A nanobody against a DUF982 protein, one mutation at a time

The target is a DUF982 domain-containing protein from Rhizobiaceae, and the binder is a nanobody of 118 residues.

Target sequence: MSSKERFWHQPVHIVMPSGLSRSFKHPYDALDFLEYEWPTRRCEARHRAMMWCARALEAGQLTGLARRAFMRAAQAAGMSLLPGPAEGRA

Starting nanobody: EVQLVESGGGLVQAGGSLRLSCAASGFTVSRNLVGWYRQAPGKQRVVVASIFGARLTLYPDSVKGRFTISRDNAKNTVYLQMNSLKPEDTAVYYCAKFDGEADSSRHWGQGTQVTVSS

The two are predicted to dock like this:
């Protein structure tokens, strides 16, 4: 059983274009947001983030790749990333 | 109660085709990440296809171009079309639903045997 490694140790915090902040702790939440609440259609960064989030869920691993892909997609869509408590320079 | 029932397995010659079905109840297949996995004897269970949302489908390289996942939302059923089958595809095939943020494990069906003879 490998399910617990799907959570991000460091959540992704974003500020949406509306000014509202959102926090994502799990690739599933990110995948759902990418599909149903994303402000832009047909974006390669969005598709790549969806791909990696689904692969993380399938395998119970690769969560670091999924997290980074989601962050890149958010930045490409004009959202701001907020630092987390343990998020260092990368 | 979540239930997944696989069917359509059997014995087929190499190069042949087979279509597996996963009849789901207790959840809506169009609203969830659903996948097909297989397990060969002595091996761990591995994903061979998954489907989510309007158009996200994923395949490992070993089956890409040969396997196609699809679903019929009216029947709440997910399909796996397997073409150009090889003896290496011999396995028990499982349908699975992933539970979102919860710590619960995936829900699995009972499995259906696919045997590809040379």
């Amino acid at each position: 059983m490998s399910s617990k490694e799907r959570f991000w140790h460091q959540p992704v915090h974003i500020v949406m274009p509306s000014g509202l902040s959102r926090s994502f702790k799990h690739p599933y939440d990110a995948l759902d947001f990418l599909e149903y609440e994303w402000p832009t259609r047909r974006c390669e960064a969005r598709h790549r983030a969806m791909m990696w989030c689904a692969r993380a869920l399938e395998a119970g691993q690769l969560t670091g790749l999924a997290r980074r892909a989601f962050m890149r997609a958010a930045q490409a869509a004009g959202m701001s990333l907020l630092p987390g408590p343990a998020e260092g320079r990368a | 109660e979540v239930q997944l029932v696989e069917s359509g397995g059997g014995l087929v010659q190499a190069g042949g085709s087979l279509r597996l079905s996963c009849a789901a109840s207790g959840f809506t297949v169009s609203r969830n990440l659903v996948g097909w996995y297989r397990q060969a004897p002595g091996k761990q269970r591995v994903v061979v296809a998954s489907i989510f949302g309007a158009r996200l489908t994923l395949y490992p390289d070993s089956v890409k171009g040969r396997f196609t996942i699809s679903r019929d939302n009216a029947k709440n059923t997910v399909y796996l079309q397997m073409n150009s089958l090889k003896p290496e595809d011999t396995a028990v095939y499982y349908c699975a639903k992933f539970d979102g943020e919860a710590d619960s494990s995936r829900h699995w069906g009972q499995g259906t045997q696919v045997t590809v003879s040379s």

The site on the target is mostly helical. It mixes hydrophobic and aromatic residues (Tyr28, Leu31, Tyr36, Met50, Met51, Leu57) with acidic ones (Asp29, Asp32, Glu35, Glu58), and also takes in Arg6 and the loop residue His26.

The structures here are computed, and every effect on binding is a prediction rather than a measurement. Each variant is compared with the parent, meaning the best design so far. Numbering runs sequentially along each chain, without an antibody scheme, and CDR1 to CDR3 are the nanobody's variable loops.

1. Q: True or false: F52V weakens binding. The binder's Phe52 sits in CDR2 and has no assignable contacts, because the starting design has no reliable placement on the target. A: True, binding is predicted to weaken. The variant's placement is also uncertain, so contacts cannot explain the loss.

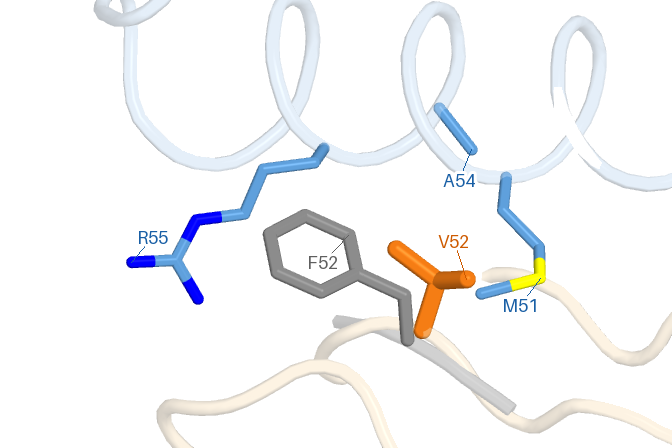
F52V near target Met51, Ala54 and Arg55, with the parent laid onto the variant's pose (old side chain gray, new one orange, target residues blue). Throughout, dashed lines are the polar contacts of just the one model drawn; only those that persist from model to model count as bonds in the text.

2. Q: How does R106T, which swaps a long, positive CDR3 arginine for a short, polar threonine, compare with the parent? A: It falls short in predicted affinity. Neither design settles on the target, leaving the cause open.

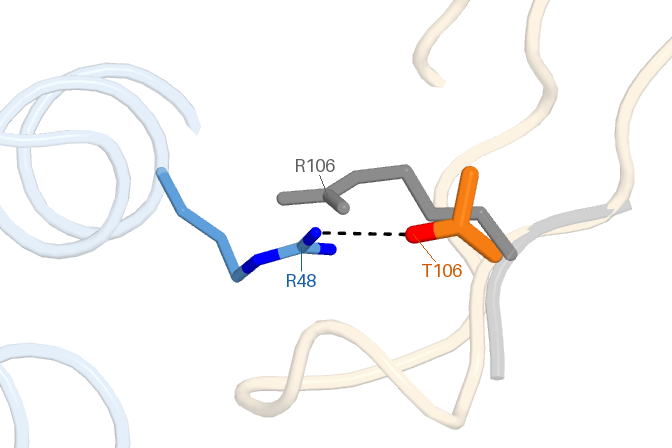
R106T near target Arg48, with the parent laid onto the variant's pose.

3. Q: How should we rate R106L, which gives the same position a hydrophobic leucine? A: Most likely harmful to predicted binding. There are no trustworthy contacts to read, but simply removing the charge does not seem to help.

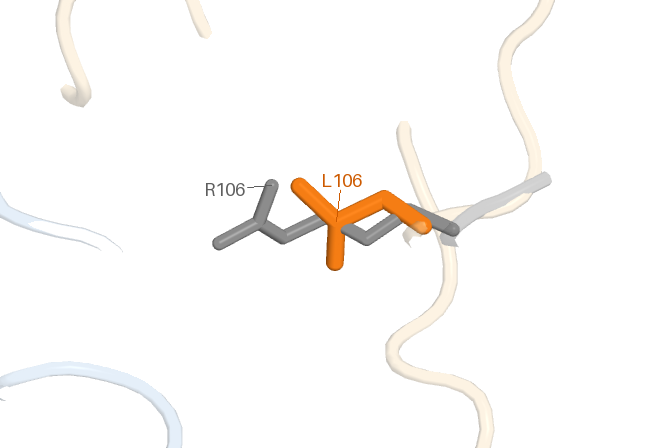
R106L, with the parent laid onto the variant's pose and no target residue in range.

4. Q: What is the expected effect of R31Y, which replaces a CDR1 arginine with an aromatic ring? A: It is expected to diminish binding. The docking is unresolved before and after, so no structural reason is available.

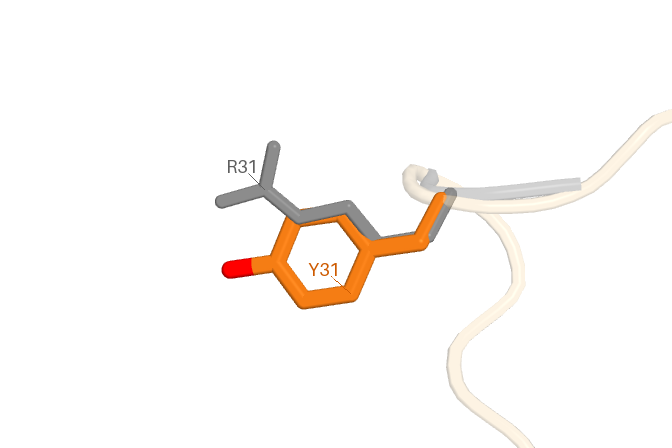
R31Y, with the parent laid onto the variant's pose and no target residue nearby.

5. Q: F98I trades a flat CDR3 ring, its partners unknown, for a branched side chain. Does the variant bind less or more avidly? A: Less avidly, by prediction. The ring may matter, though no dependable complex shows how.

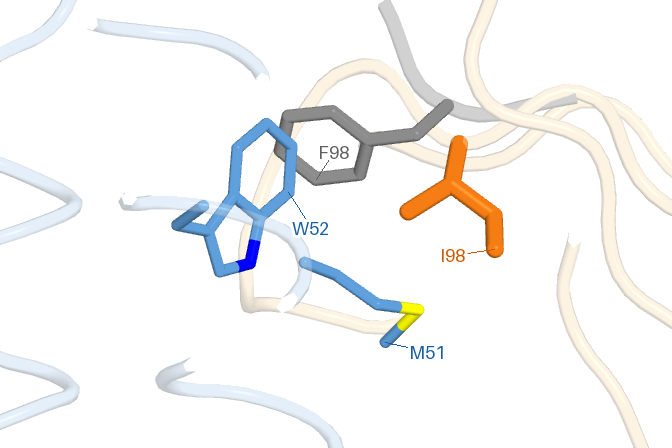
F98I near target Met51 and Trp52, with the parent laid onto the variant's pose.

6. Q: Would F98Y, which adds a hydroxyl to that same ring, make binding worse or better? A: Better, as modelled, and this variant becomes the parent. The nanobody now takes a definite position, with its Tyr98 resting against target Tyr28 and Leu57. A ring with a polar tip plausibly suits a partly exposed patch, although no hydrogen bond to the hydroxyl appears.

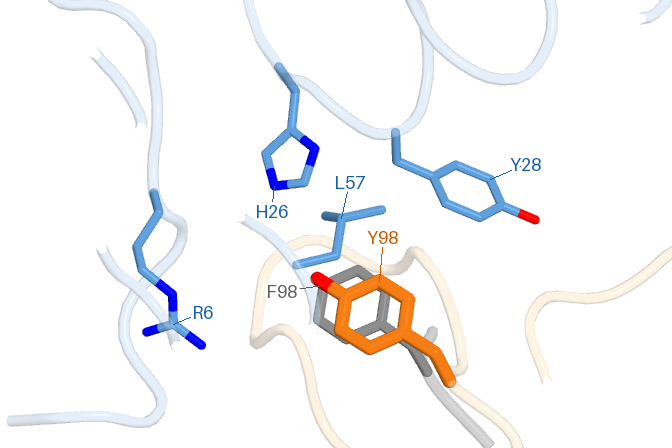
F98Y with target Arg6, His26, Tyr28 and Leu57.

7. Q: True or false: S104D weakens binding. In the parent, CDR3 Ser104 only grazes target Lys4 and Arg6. A: True, predicted binding becomes far weaker. The complex loses its clear arrangement. An acid near basic residues looks attractive on paper, and those light contacts do not explain the drop.

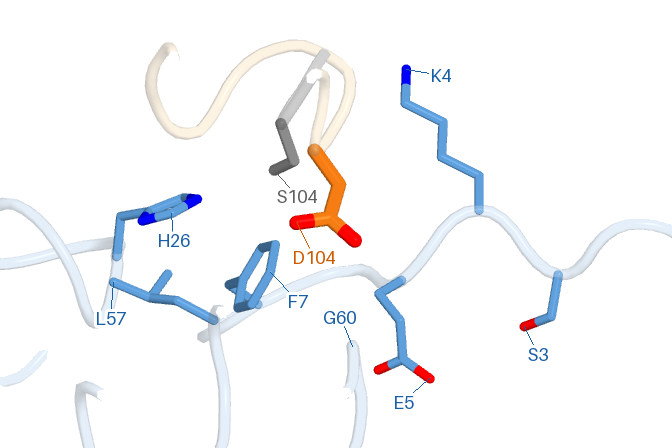
S104D with target residues including Lys4, Glu5, Phe7 and His26.

8. Q: How does R106W compare with the parent, whose Arg106 hydrogen-bonds to the backbone of target Leu57 and Glu58? A: It far outperforms the parent in predicted affinity and is carried forward with F98Y. Trp106 keeps the bond to Leu57, while the binder's framework Tyr37 gains one to the Glu58 backbone. The indole probably helps by combining a hydrogen-bond donor with a broad, rigid surface.

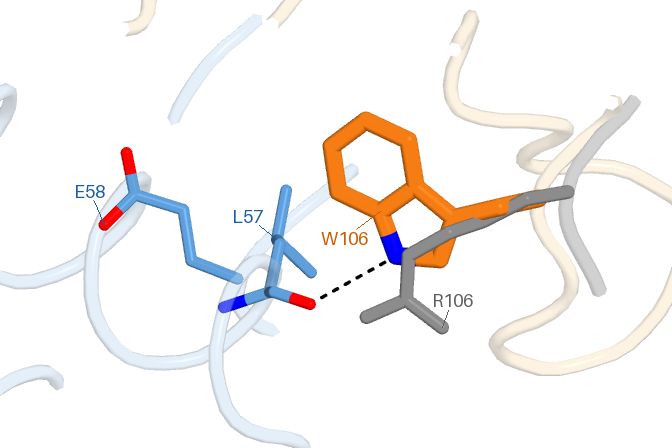
R106W with target Leu57 and Glu58.

9. Q: How should we rate Y98V, at the binder tyrosine that lies against target Tyr28 and Leu57? A: Very harmful, according to the prediction. The nanobody no longer docks convincingly. As with isoleucine earlier, a branched aliphatic side chain seems unable to stand in for the ring.

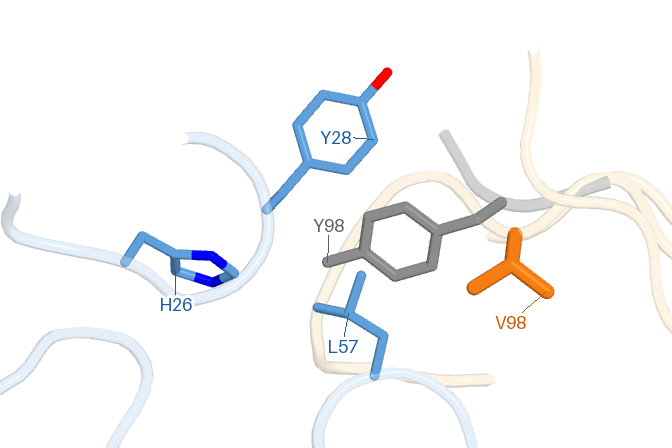
Y98V laid onto the parent's pose, with target His26, Tyr28 and Leu57.

10. Q: What is the expected effect of F52V in the current parent, where Phe52 nestles against target Leu31, Glu35 and Met50? A: It is expected to diminish binding sharply. No reliable placement remains. Valine is probably too short to cover this largely hydrophobic patch, which agrees with its effect on the starting design.

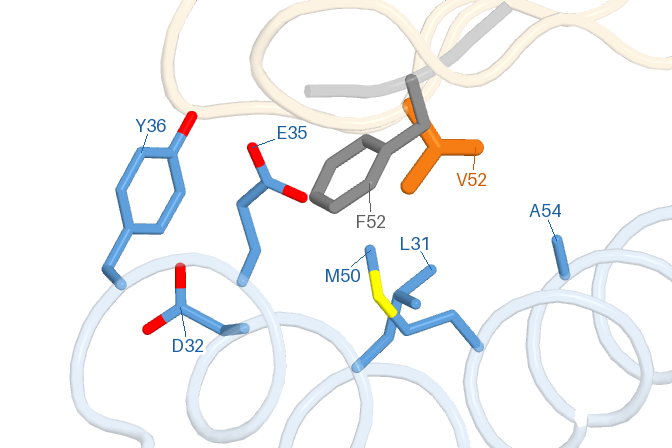
F52V with target Leu31, Asp32, Glu35, Tyr36, Met50 and Ala54.

11. Q: S104T adds a methyl group to the binder's Ser104, which now brushes target Arg6 and His26. Does the variant bind less or more avidly? A: Far less avidly, as computed. Its position on the target becomes uncertain. Since aspartate also fares badly, the loop may need serine's small size or backbone preferences, though the contacts do not establish that.

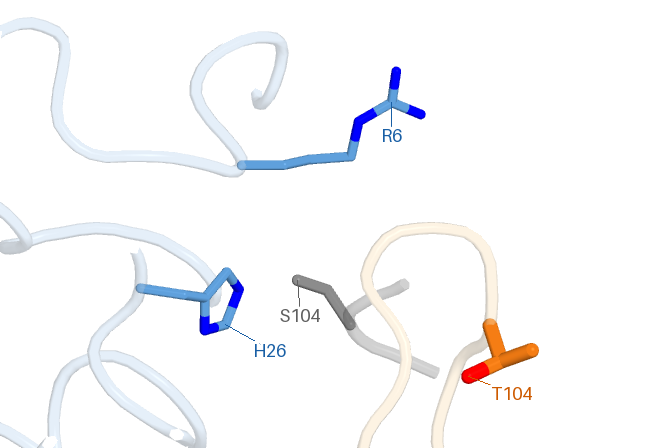
S104T laid onto the parent's pose, with target Arg6 and His26.

12. Q: Would R31F make binding worse or better, given that the binder's Arg31 makes only glancing contact with target Tyr36? A: Much worse, by prediction. The variant finds no well-defined fit. Tyrosine also loses ground here, suggesting that aromatic rings suit this position poorly, for reasons so slight a contact cannot reveal.

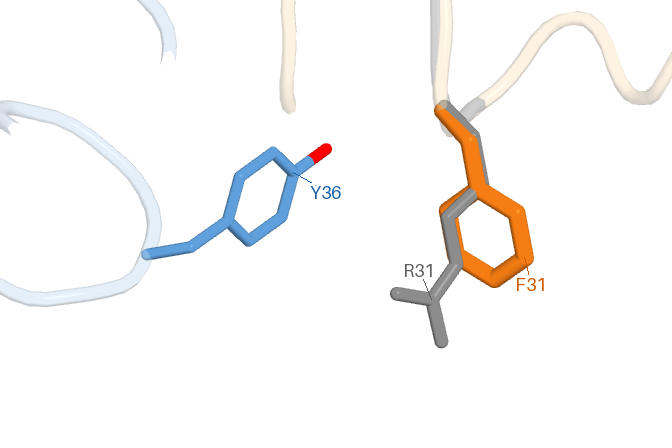
R31F laid onto the parent's pose, with target Tyr36.

13. Q: True or false: S30D weakens binding. Ser30, in CDR1, only just reaches target Tyr36. A: False; predicted binding barely shifts, and the parent stays. Asp30 hydrogen-bonds to Tyr36 through its own backbone, which may be why the side chain makes little difference.

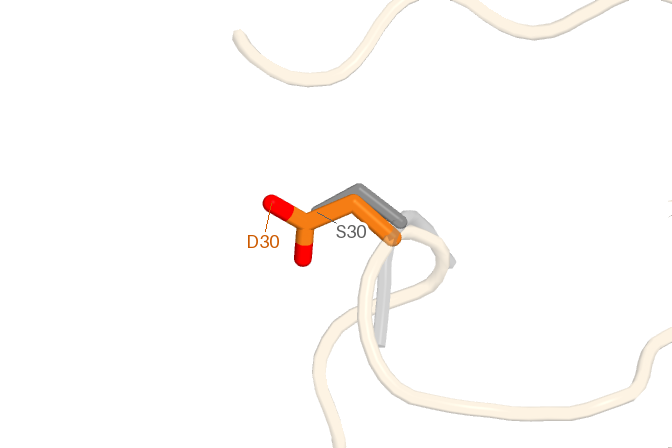
S30D, with no target residue close enough to draw.

14. Q: How does W106F compare with the parent, whose Trp106 hydrogen-bonds to the backbone of target Leu57? A: It falls far short in predicted affinity. The docking becomes unreliable. Phenylalanine is both smaller than tryptophan and missing its ring NH, and either difference could be responsible.

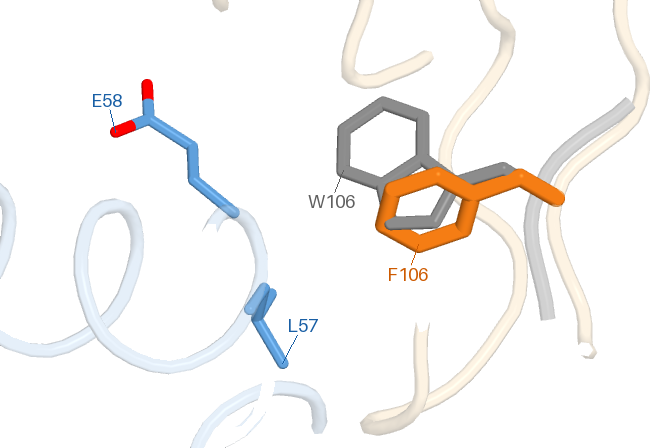
W106F laid onto the parent's pose, with target Leu57 and Glu58.

15. Q: How should we rate G100K, at a CDR3 glycine that skims target Tyr28? A: Most likely beneficial to predicted binding, and it joins F98Y and R106W in the parent. Lys100 lies along target His26 and Asp29 and forms a salt bridge with the latter. Elsewhere, binder Ser105 gains a hydrogen bond to target Arg6, while Trp106 loses its bond to target Leu57. The added reach and complementary charge probably outweigh that loss.

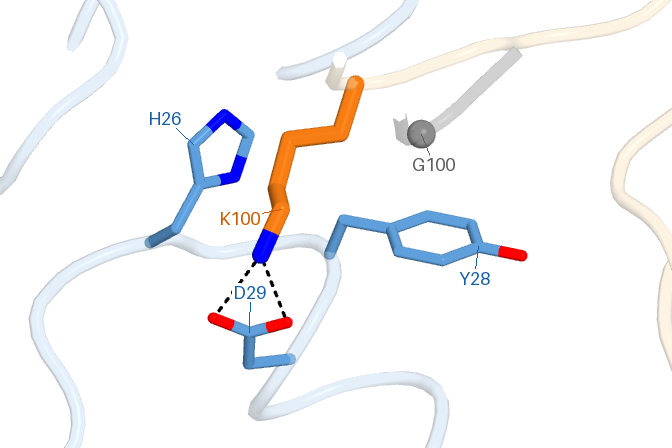
G100K with target His26, Tyr28 and Asp29.

16. Q: What is the expected effect of A102E, at a CDR3 alanine with no lasting contact to the target? A: Essentially none is expected, and the parent is kept. Glu102 finds no steady partner either, so its charge presumably sits in solvent.

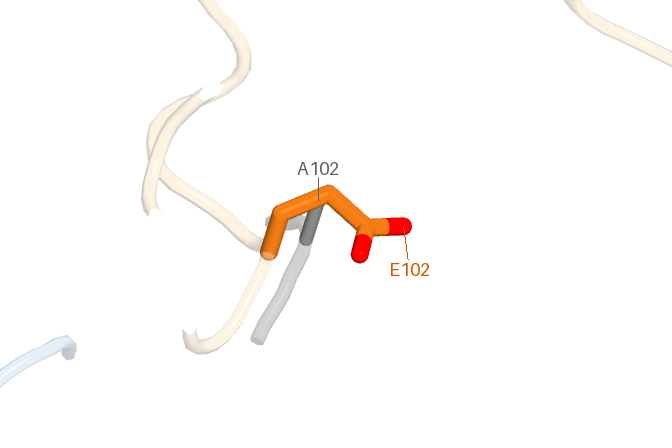
A102E, with no target residue close enough to draw.

17. Q: F52E puts an acid where the binder's Phe52 meets target Leu31, Glu35 and Met50. Does the variant bind less or more avidly? A: Far less avidly, as modelled. It has no convincing fit to the target. Glutamate likely gives up hydrophobic packing, as valine does, and may also be repelled by Glu35.

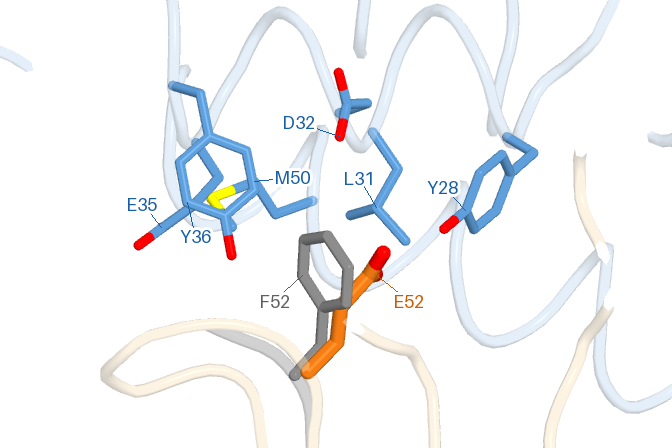
F52E laid onto the parent's pose, with target residues including Leu31, Asp32, Glu35 and Met50.

18. Q: Would S105N make binding worse or better, given that CDR3 Ser105 hydrogen-bonds to target Arg6? A: Neither, by prediction, so serine stays. Asn105 only brushes target Ser3, Lys4 and Arg6, and binder Lys100 loses its packing against target Asp29. The serine's hydrogen bond seems to be worth little, perhaps because water can replace it.

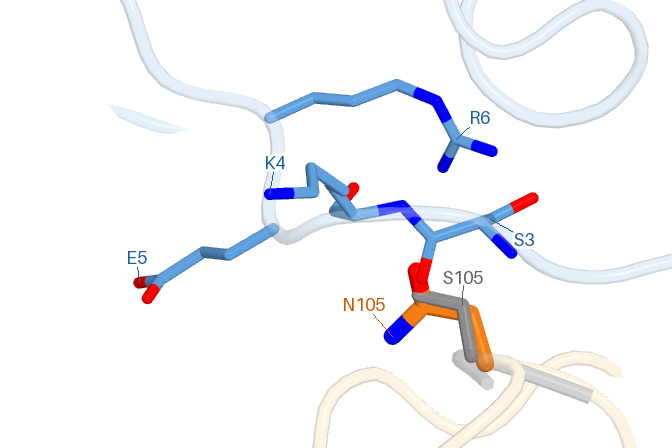
S105N with target Ser3, Lys4, Glu5 and Arg6.

19. Q: True or false: R31K weakens binding. In this parent, Arg31 leans against target Tyr36. A: False; computed binding hardly moves, and arginine is retained. Lys31 makes light contact with target Tyr28 and Tyr36. Unlike the aromatic replacements, it preserves a flexible, positive side chain, which may be what this position needs.

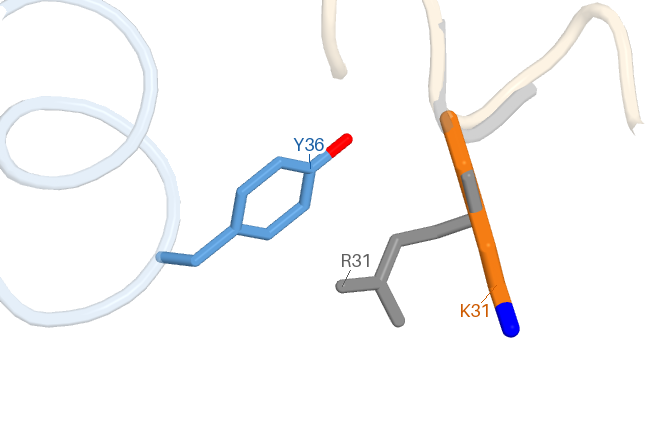
R31K with target Tyr36.

The best design overall is variant 15, which carries F98Y, R106W and G100K. It is predicted to bind far better than the starting nanobody, and its interface is modelled with confidence.

Final nanobody: EVQLVESGGGLVQAGGSLRLSCAASGFTVSRNLVGWYRQAPGKQRVVVASIFGARLTLYPDSVKGRFTISRDNAKNTVYLQMNSLKPEDTAVYYCAKYDKEADSSWHWGQGTQVTVSS

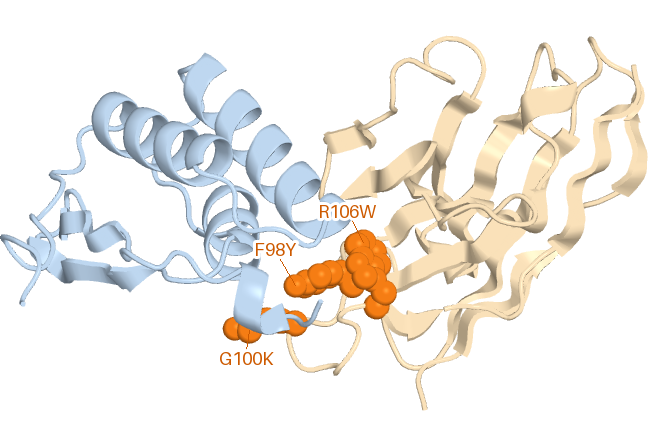
The whole final complex, with the target pale blue, the binder pale orange and the side chains changed by F98Y, G100K and R106W as orange spheres.

So what does this target want from a binder? The predictions favor an interface carried by aromatic side chains at binder positions 52, 98 and 106. Phe52 covers target Leu31, Glu35 and Met50. Tyr98 lies against target His26, Tyr28 and Leu57, and does better than phenylalanine. Trp106 rests on target Glu58 and no longer makes its backbone hydrogen bond in the best design, which hints that its large ring matters more. The predictions also favor lysine at position 100, where it pairs with target Asp29.

Other contacts surround this core, though no variant tests them. Binder Leu33, Leu56 and Leu58 meet target Leu57, Met50 and Met51, respectively. Binder Tyr37, Val47 and Ser50 gather around target Glu58, and the backbone of binder Ala54 hydrogen-bonds to target Glu35.

At the binder's edges, the predictions favor serine at 104 and arginine or lysine at 31, a reminder that a light contact does not make a position free to change. S30D, A102E and S105N are tolerated but add no expected benefit. The changes to avoid, as modelled, are valine or glutamate at 52, branched aliphatic side chains at 98, smaller substitutes for tryptophan at 106, aromatic rings at 31, and aspartate or threonine at 104.